# Substitutions in an antibody Fv against ferrous iron transport protein A

The site on ferrous iron transport protein A, from a Bacillota bacterium, posed a mixed chemical problem: covering exposed hydrophobic side chains while accommodating the charged residues around them. All structures and outcomes here were computationally predicted, and none was tested experimentally.

Target sequence: MAGRSYKTEKVVSLAALSPWEKGIILRLPEDWLLVRRLAACGLLPGVEVVVQRRQPAYIIQAGAARIALDRRTAAGIMVLTGGEQ

Starting Fv: VH: QVQLVQSGGEVKKPGASVKVSCKASGYTFSRTFISWVRQAPGQGLEWMGWILLKHGIPNYEQKFQGRVTMTTDTSTGTAYMELRSLTSDDTAVYYCARSILNRRRSGNFRKFSVWGQGTTVTVSS VL: DIQLTQSPDSLAVSLGERATINCKSSQSLFFSPNGKNYLAWYQQKPGQPPKLLIYWASTRASGVPDRFSGSGSGTDFTLTISSLQAEDVAVYYCQQHFLNPVTFGGGTKVDIK

Here is the predicted structure of the unmutated complex.
């Protein structure tokens, strides 16, 4: 029966995602220097990310890149999660 | 075809508020963003923020934080922008513009392919 | 914030001649993971909303005539109208869609000479 590959879309902090969950970045933190470093690492609004690990740091996959973020930085990133997979 | 139809022009006194509506037709996609962009007479374009249409989650440009409220009515597909504590510097044409987050190609929801007709707000004593 | 400086402020071009508009960004708009430059161009005629012409520096939006082309990379970008038509009289704006806040250039008014 199942046949449902759909989850309710919601907007959350990146830090709230569990391992293997996906999100599309909507907003980066407002710290301009931090934003520039995140962009250089391959993180922009519209990029899909997958959380791989939450400890000892947030390890996220964005395209071919794997990026380590501290908890405070991850908490400041807004993502859209859910919907059709 | 997607269309954005905005409410009519308004004349306001300093200190008042204005609420502009933008009705989107022809779609129900959860990944639709409505941005608000204003243009003062004889000047360029200034982005004010966006709202995720179906979720009602806004993101405001810092200059307007505290003076602007963006909301949605999902039953009618209408976005609203309310600007408070108006001054003569707020005299402008206010546009709504649509973008869609497209997962396939790095989803870019900050280029604006569809625009409303504009709402002229005049603030005068 | 990323500042965009357009030049010239205005230009007059004879029908059928080339119009060239420049946009300079205060920082690079190049995103190395996808190789795209996050710059868009808009046309705005009097009394009308802006119309998207170009995004990703050089990709024409649907329905935009071939005479409009975008080029450039990093911080320096150009909109070219290869053969100006009467209906091309407008103000042209560049816009970066790279980082918040979204920002626009000051505009370039194009007239028939």
């Amino acid at each position: 029966m199942a046949g449902r590959s759909y989850k309710t879309e919601k907007v959350v902090s990146l830090a709230a995602l569990s391992p293997w969950e996906k999100g599309i970045i909507l907003r980066l933190p407002e710290d301009w220097l931090l934003v520039r470093r995140l962009a250089a690492c391959g993180l922009l609004p519209g990029v899909e990310v997958v959380v791989q690990r939450r400890q000892p740091a947030y390890i996220i996959q964005a395209g071919a890149a794997r990026i380590a973020l501290d908890r405070r930085t991850a908490a400041g990133i807004m993502v859209l999660t859910g919907g059709e997979q | 075809q997607v269309q954005l139809v905005q409410s009519g022009g308004e004349v306001k006194k300093p200190g008042a508020s204005v609420k502009v509506s933008c009705k989107a037709s022809g779609y129900t996609f959860s990944r639709t963003f409505i941005s608000w962009v204003r243009q003062a007479p004889g000047q360029g374009l200034e982005w004010m923020g966006w709202i995720l249409l179906k979720h009602g989650i806004p993101n405001y440009e810092q200059k307007f934080q505290g003076r602007v409220t963006m909301t949605t009515d999902t039953s009618t597909g209408t976005a609203y922008m309310e600007l408070r504590s108006l001054t003569s510097d707020d005299t402008a044409v206010y546009y709504c513009a649509r973008s869609i987050l497209n997962r396939r190609r790095s989803g870019n929801f900050r280029k604006f392919s569809v625009w409303g007709q504009g709402t002229t707000v005049t603030v005068s004593s | 914030d990323i500042q965009l400086t357009q030049s010239p402020d205005s230009l007059a071009v004879s029908l059928g001649e080339r119009a060239t508009i420049n946009c300079k960004s205060s920082q690079s708009l190049f995103f190395s993971p996808n190789g795209k430059n996050y710059l868009a161009w808009y046309q705005q005629k009097p009394g009308q909303p802006p119309k998207l012409l170009i995004y990703w520096a050089s990709t024409r939006a649907s329905g935009v005539p071939d005479r409009f082309s975008g080029s450039g990379s990093g911080t320096d970008f150009t909109l070219t109208i290869s053969s100006l038509q009467a209906e091309d009289v407008a103000v042209y704006y560049c816009q970066q869609h790279f980082l918040n806040p979204v920002t626009f250039g000051g505009g370039t008014k194009v007239d028939i000479k």

Numbering runs sequentially along each chain rather than following an antibody scheme. Residues without a heavy-chain or light-chain label belong to the target. The starting Fv was the first running best.

## Round 1: heavy-chain Phe33 to Met, Leu101 to Ser; light-chain Phe31 to Tyr, Phe98 to Tyr

Given these substitutions, the variant was expected to bind far more weakly than the running best. Heavy-chain Met33 (CDR-H1) lost Leu26, and heavy-chain Ser101 (CDR-H3) only grazed Ile24. Light-chain Tyr31 (CDR-L1) added a hydrogen bond to the Gly42 backbone and light-chain Tyr98 (CDR-L3) reached Ala39, apparently too little to offset the lost packing.

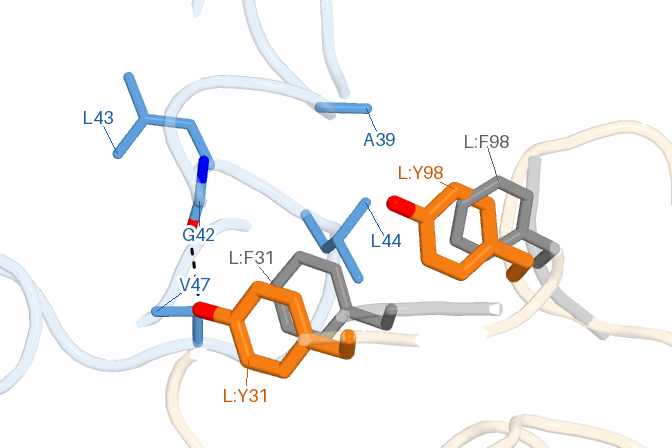
Light-chain Phe31 to Tyr and Phe98 to Tyr near Ala39, Gly42 and Leu44, with old side chains gray, new ones orange and target residues blue. The close-ups each come from a single predicted structure, whose polar contacts are dashed; the description keeps to bonds found in a majority of the models.

## Round 2: heavy-chain Ile57 to Leu, Asn59 to Lys, Phe109 to Val; light-chain Leu99 to Ile

According to the structural model, this set sharply decreased binding. In CDR-H2, heavy-chain Leu57 traded Val11 for Arg27, and heavy-chain Lys59 swapped a hydrogen bond to Arg27 for a salt bridge with Glu30. Heavy-chain Val109 (CDR-H3) lost Leu26 and Gly46, and light-chain Ile99 (CDR-L3) lost Trp32, suggesting that hydrophobic coverage outweighed the new charge pair.

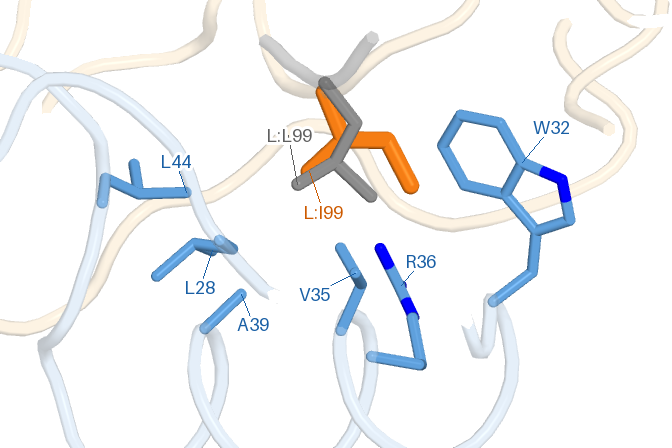
Light-chain Leu99 to Ile near Trp32 and Val35.

## Round 3: heavy-chain Arg31 to Phe; light-chain Phe31 to His

This variant was predicted to lose much affinity. Heavy-chain Phe31 (CDR-H1) could not keep arginine's salt bridge with Glu9, although heavy-chain Lys54 took it over. Light-chain His31, smaller and more polar than phenylalanine, hydrogen-bonded to the Gly42 backbone but lost Val47.

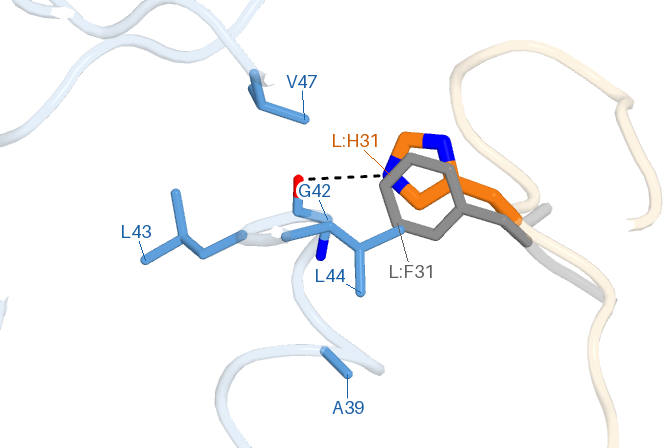
Light-chain Phe31 to His near Gly42, Leu44 and Val47.

## Round 4: heavy-chain Leu52 to Arg, Gly107 to Ala, Phe109 to Tyr; light-chain Phe98 to Leu

The variant was expected to bind far less well than the running best. Its pose was too uncertain to interpret. Heavy-chain Leu52 (CDR-H2) had lain near Val11, Leu26 and Leu80, plausibly a poor setting for a charge.

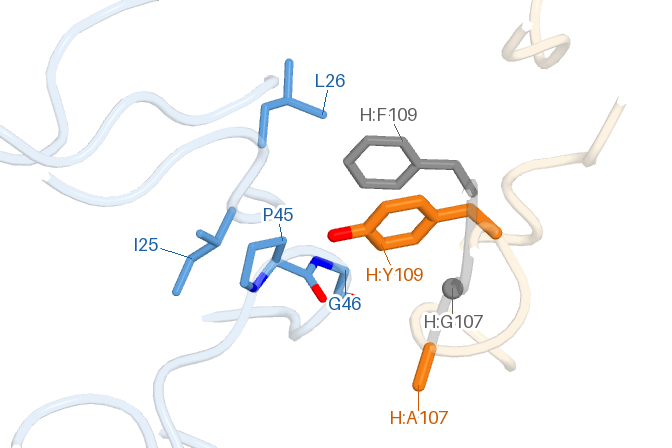
Heavy-chain Phe109 to Tyr and Gly107 to Ala with Leu26, Pro45 and Gly46.

## Round 5: heavy-chain His55 to Tyr, Arg110 to Tyr

In the model, this pair greatly decreased binding. Heavy-chain Tyr55 (CDR-H2) added a hydrogen bond to Glu9 and reached Lys10, Val11 and Leu80, while heavy-chain Tyr110 (CDR-H3) bonded to the Pro45 backbone. However, heavy-chain Trp50 and Phe109 both lost Leu26, so the rings may have shifted the central packing.

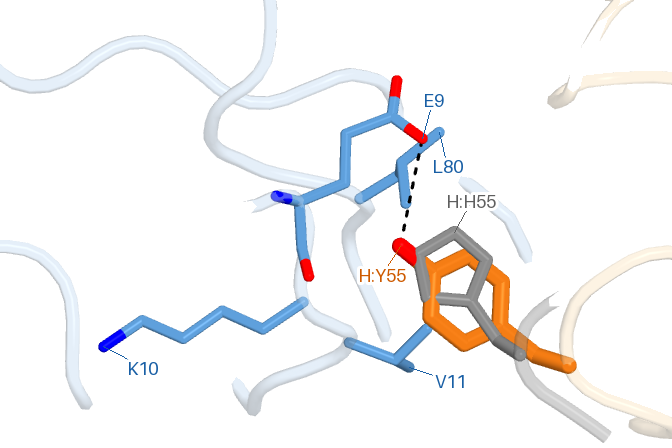
Heavy-chain His55 to Tyr near Glu9, Lys10, Val11 and Leu80.

## Round 6: heavy-chain Asn59 to Tyr, Leu101 to Val, Gly107 to Ala; light-chain Phe31 to Leu

A large loss of affinity was predicted. Heavy-chain Tyr59 lacked asparagine's hydrogen bond to Arg27, and light-chain Leu31 no longer reached Val47. Heavy-chain Val101 kept Ile24, but light-chain Gln27 and Leu99 both left Trp32.

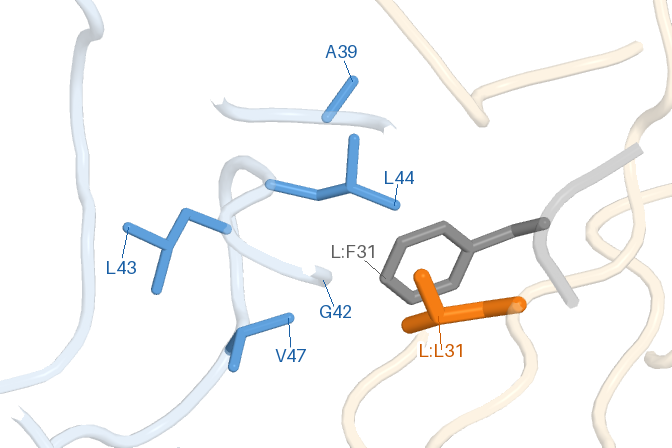
Light-chain Phe31 to Leu near Gly42, Leu44 and Val47.

## Round 7: heavy-chain Ile57 to Phe; light-chain Asn100 to Gln

Given this pair, the variant was expected to bind better than the running best. Heavy-chain Phe57 kept Val11 and Met78 and extended to Leu26 and Arg27, whereas light-chain Gln100 (CDR-L3) only brushed Trp32. The broad ring probably suited this surface, though neither substitution was tested alone. Both were carried forward.

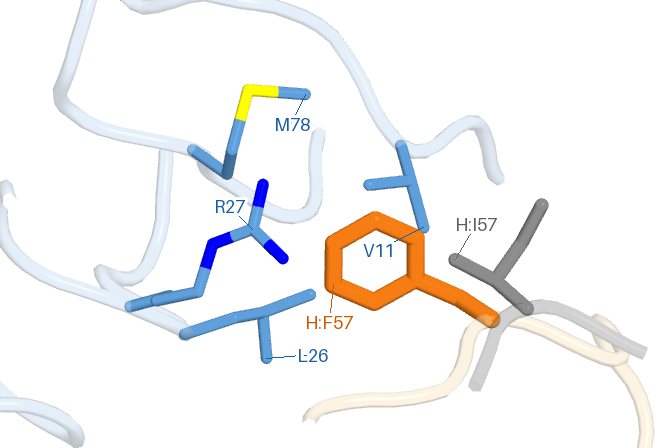
Heavy-chain Ile57 to Phe near Val11, Leu26, Arg27 and Met78.

## Round 8: heavy-chain Phe57 to Leu, Phe109 to Met

The model indicated decreased binding. Heavy-chain Leu57 lost Arg27 and Met78, and heavy-chain Met109 held none of phenylalanine's contacts with Leu26, Pro45 and Gly46. Hydrophobicity without the ring shape seemed insufficient at one or both positions.

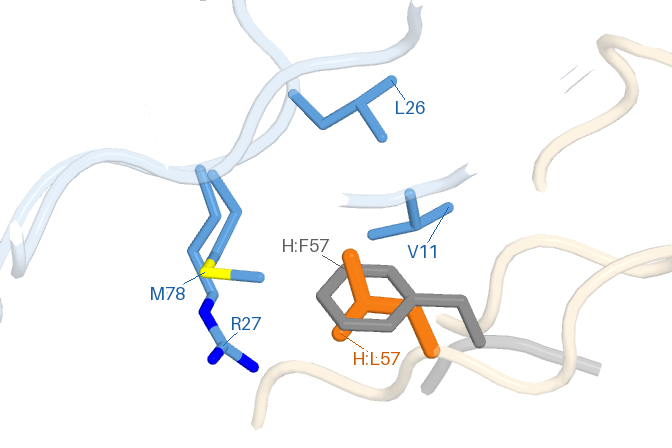
Heavy-chain Phe57 to Leu near Val11, Leu26, Arg27 and Met78.

## Round 9: heavy-chain Ser30 to Thr, Ile100 to Arg, Arg105 to Gly, Phe112 to Tyr

This variant was predicted to gain affinity, and became the running best. Heavy-chain Thr30 (CDR-H1) skimmed Glu9 as serine had, and heavy-chain Arg100 and Tyr112 (CDR-H3) made no lasting contact. Heavy-chain Gly105 approached Ile24 and Gly46 through Glu48, while heavy-chain Arg103 switched its salt bridge from Glu48 to Glu84. Glycine may have let CDR-H3 settle closer, but the contacts singled out no cause.

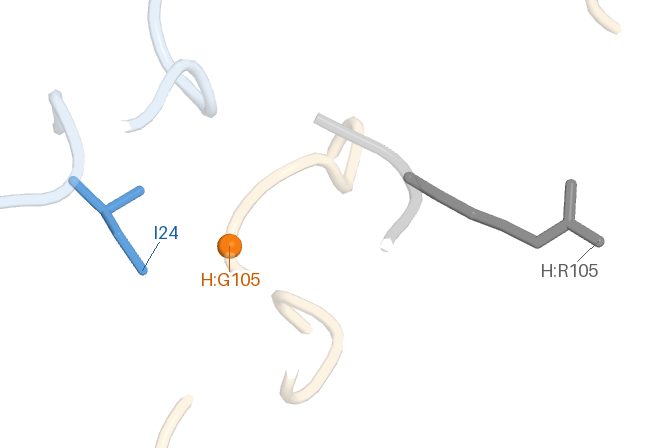
Heavy-chain Arg105 to Gly near Ile24, with the old binder overlaid on the new pose.

## Round 10: heavy-chain His55 to Arg, Phe57 to Asp; light-chain Leu99 to Met, Gln100 to Phe

With these substitutions, expected binding fell far below the running best. Heavy-chain Asp57 formed a salt bridge with Arg27 but abandoned Leu26 and Met78, probably a poor trade. Heavy-chain Arg55 lost histidine's hydrogen bond to the Glu9 backbone, and heavy-chain Arg31 lost its salt bridge. Light-chain Met99 kept Trp32 and Val35.

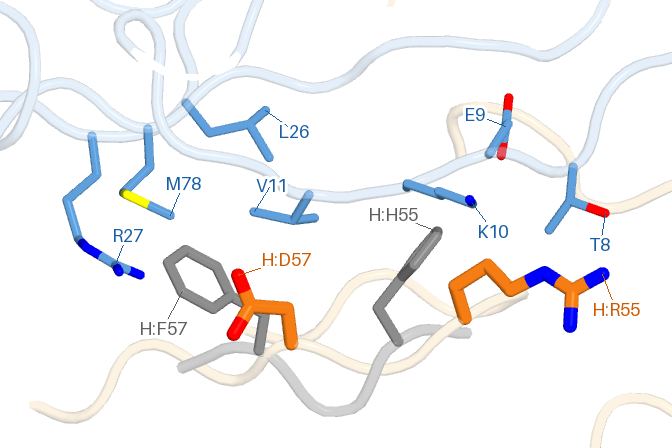
Heavy-chain His55 to Arg and Phe57 to Asp near Glu9, Val11 and Arg27.

## Round 11: heavy-chain Gly105 to Ala; light-chain Leu99 to Ile

According to the model, this pair weakened binding. Heavy-chain Ala105 lost glycine's light touch on the target, perhaps for lack of room or flexibility, and heavy-chain Phe109 left Leu26. Light-chain Ile99 again kept Val35 but missed Trp32.

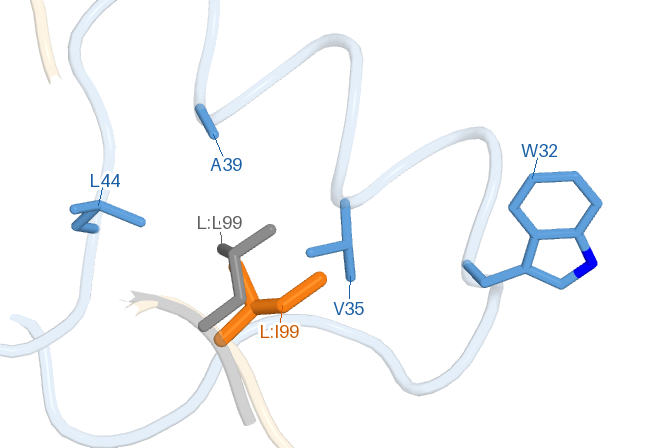
Light-chain Leu99 to Ile near Trp32 and Val35.

## Round 12: heavy-chain Arg31 to Phe, Arg104 to Gly

The variant was predicted to lose affinity. Heavy-chain Phe31 exchanged the Glu9 salt bridge for packing against Leu80, with heavy-chain Lys54 again stepping in. Heavy-chain Gly104 (CDR-H3) gave up a faint contact with Glu48. Removing positive charge probably suited this acidic rim poorly.

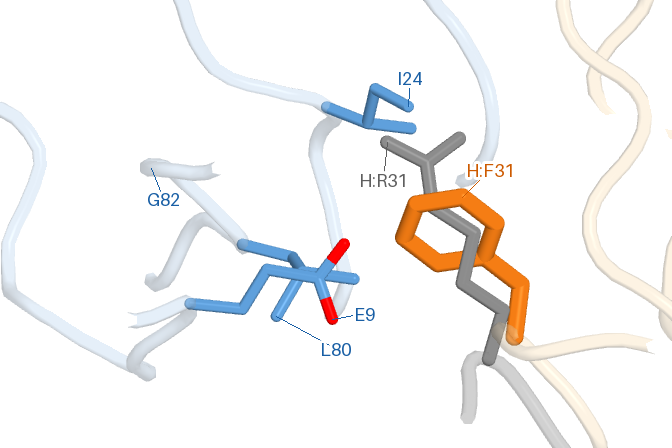
Heavy-chain Arg31 to Phe near Glu9 and Leu80.

## Round 13: heavy-chain Phe57 to Ile, Gly105 to Glu, Arg110 to Lys; light-chain Gln100 to Asn

This variant was expected to fall far short of the running best in binding. Heavy-chain Ile57 retained only Val11, heavy-chain Lys110 lost Pro45, and heavy-chain Trp50 and Phe109 left Leu26. Heavy-chain Glu105 made no stable contact, possibly repelled by Glu48.

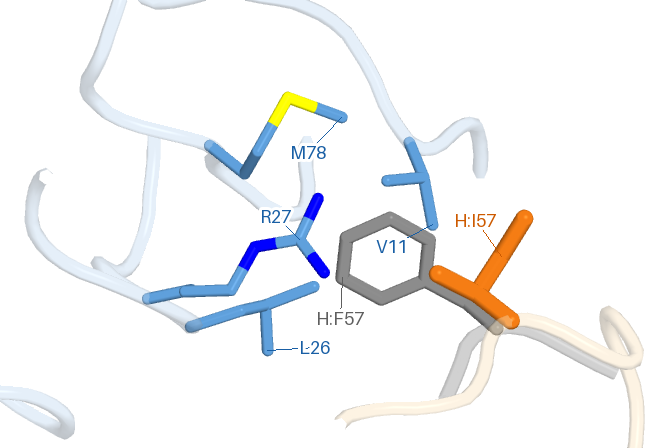
Heavy-chain Phe57 to Ile near Val11, Leu26, Arg27 and Met78.

## Round 14: heavy-chain Thr30 to Val, Arg103 to Lys, Arg110 to Met; light-chain Leu99 to Val

Modelled binding was essentially unaffected, and the running best stayed. Heavy-chain Lys103 lost the Glu84 salt bridge, and heavy-chain Met110 lay against Pro45 without arginine's hydrogen bond. Light-chain Val99 kept Trp32 and Val35. Preserved packing, plus a new hydrogen bond from light-chain Gln100 to the Leu26 backbone, may have compensated.

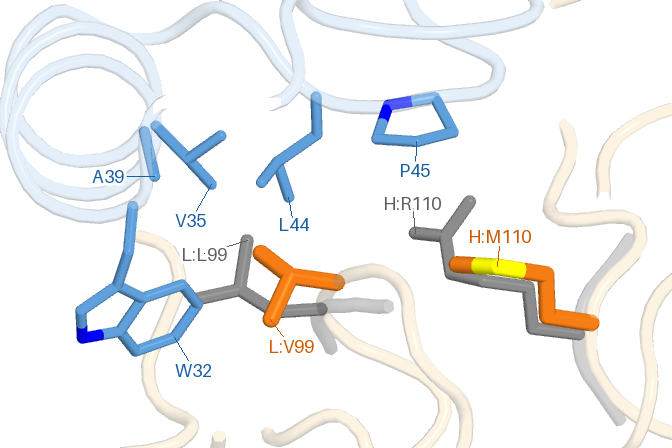
Light-chain Leu99 to Val and heavy-chain Arg110 to Met near Trp32, Val35 and Pro45.

## Round 15: heavy-chain Phe33 to Leu, Phe57 to Ser, Asn59 to Thr; light-chain Phe31 to Tyr

Predicted affinity dropped steeply. Heavy-chain Leu33 lost Leu26, heavy-chain Ser57 kept only Val11, and heavy-chain Thr59 stayed against Arg27. Light-chain Tyr31 bonded to the Gly42 backbone but lost Val47. Heavy-chain Leu52 and Leu101 moved onto Leu26, apparently without replacing the rings.

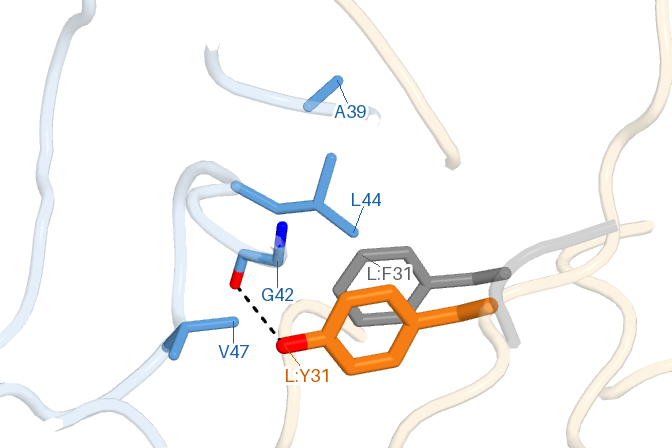
Light-chain Phe31 to Tyr near Gly42, Leu44 and Val47.

## Round 16: heavy-chain Arg31 to Lys, Leu101 to Tyr

Given this pair, binding was expected to be much weaker than the running best's. Heavy-chain Lys31 kept the charge but lost Glu9. Heavy-chain Tyr101 hydrogen-bonded to Glu9 and covered Ile24 and Leu80, while heavy-chain Arg103 lost Glu84. The bulkier ring may have disturbed both salt bridges.

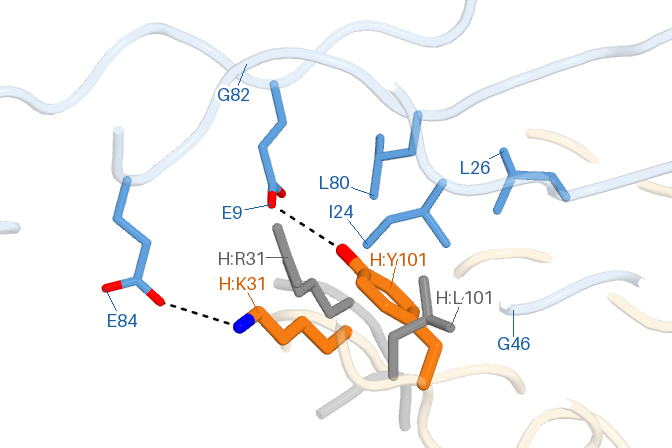
Heavy-chain Leu101 to Tyr and Arg31 to Lys near Glu9, Ile24 and Glu84.

## Round 17: heavy-chain Phe57 to Val, Phe109 to Gly

The model indicated reduced binding. Heavy-chain Val57 lost Leu26 and Arg27, and heavy-chain Gly109 merely grazed Pro45. New backbone hydrogen bonds from heavy-chain Ser106 and Gly107 to Gly46 seemingly could not make up for the missing rings.

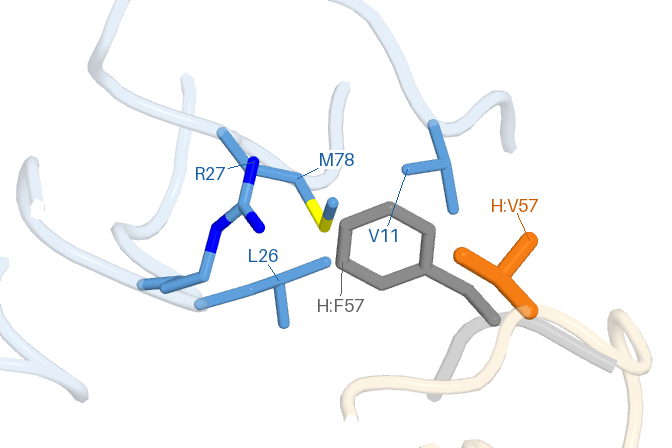
Heavy-chain Phe57 to Val near Val11, Leu26, Arg27 and Met78.

## The overall best design

The round 9 design was best overall, with a confidently modelled interface and stronger predicted binding than the start. It carried heavy-chain Thr30, Phe57, Arg100, Gly105 and Tyr112, and light-chain Gln100.

Final Fv: VH: QVQLVQSGGEVKKPGASVKVSCKASGYTFTRTFISWVRQAPGQGLEWMGWILLKHGFPNYEQKFQGRVTMTTDTSTGTAYMELRSLTSDDTAVYYCARSRLNRRGSGNFRKYSVWGQGTTVTVSS VL: DIQLTQSPDSLAVSLGERATINCKSSQSLFFSPNGKNYLAWYQQKPGQPPKLLIYWASTRASGVPDRFSGSGSGTDFTLTISSLQAEDVAVYYCQQHFLQPVTFGGGTKVDIK

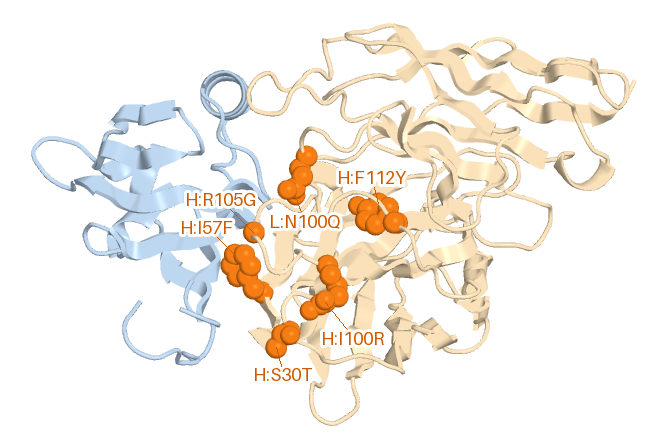
The final complex, with the target pale blue, the binder pale orange and side chains differing from the start as orange spheres.

## What this target wants from a binder

Substitutions always came in groups, so preferences at single positions are inferences. The predictions favored aromatic rings around Leu26, supplied by heavy-chain Phe33, Trp50, Phe57 and Phe109. They also favored light-chain Phe31 across Gly42, Leu44 and Val47, light-chain Phe98 on Leu44, and heavy-chain Leu101 on Ile24. Light-chain position 99 suited an aliphatic residue touching both Trp32 and Val35, such as leucine or valine.

At the rim, the predictions favored heavy-chain Arg31 and His55 against Glu9, and glycine at heavy-chain position 105. Heavy-chain positions 103 and 110 appeared more tolerant. They argued against shrinking the central rings, enlarging rim residues merely to add contacts, and giving up hydrophobic coverage for a hydrogen bond or salt bridge.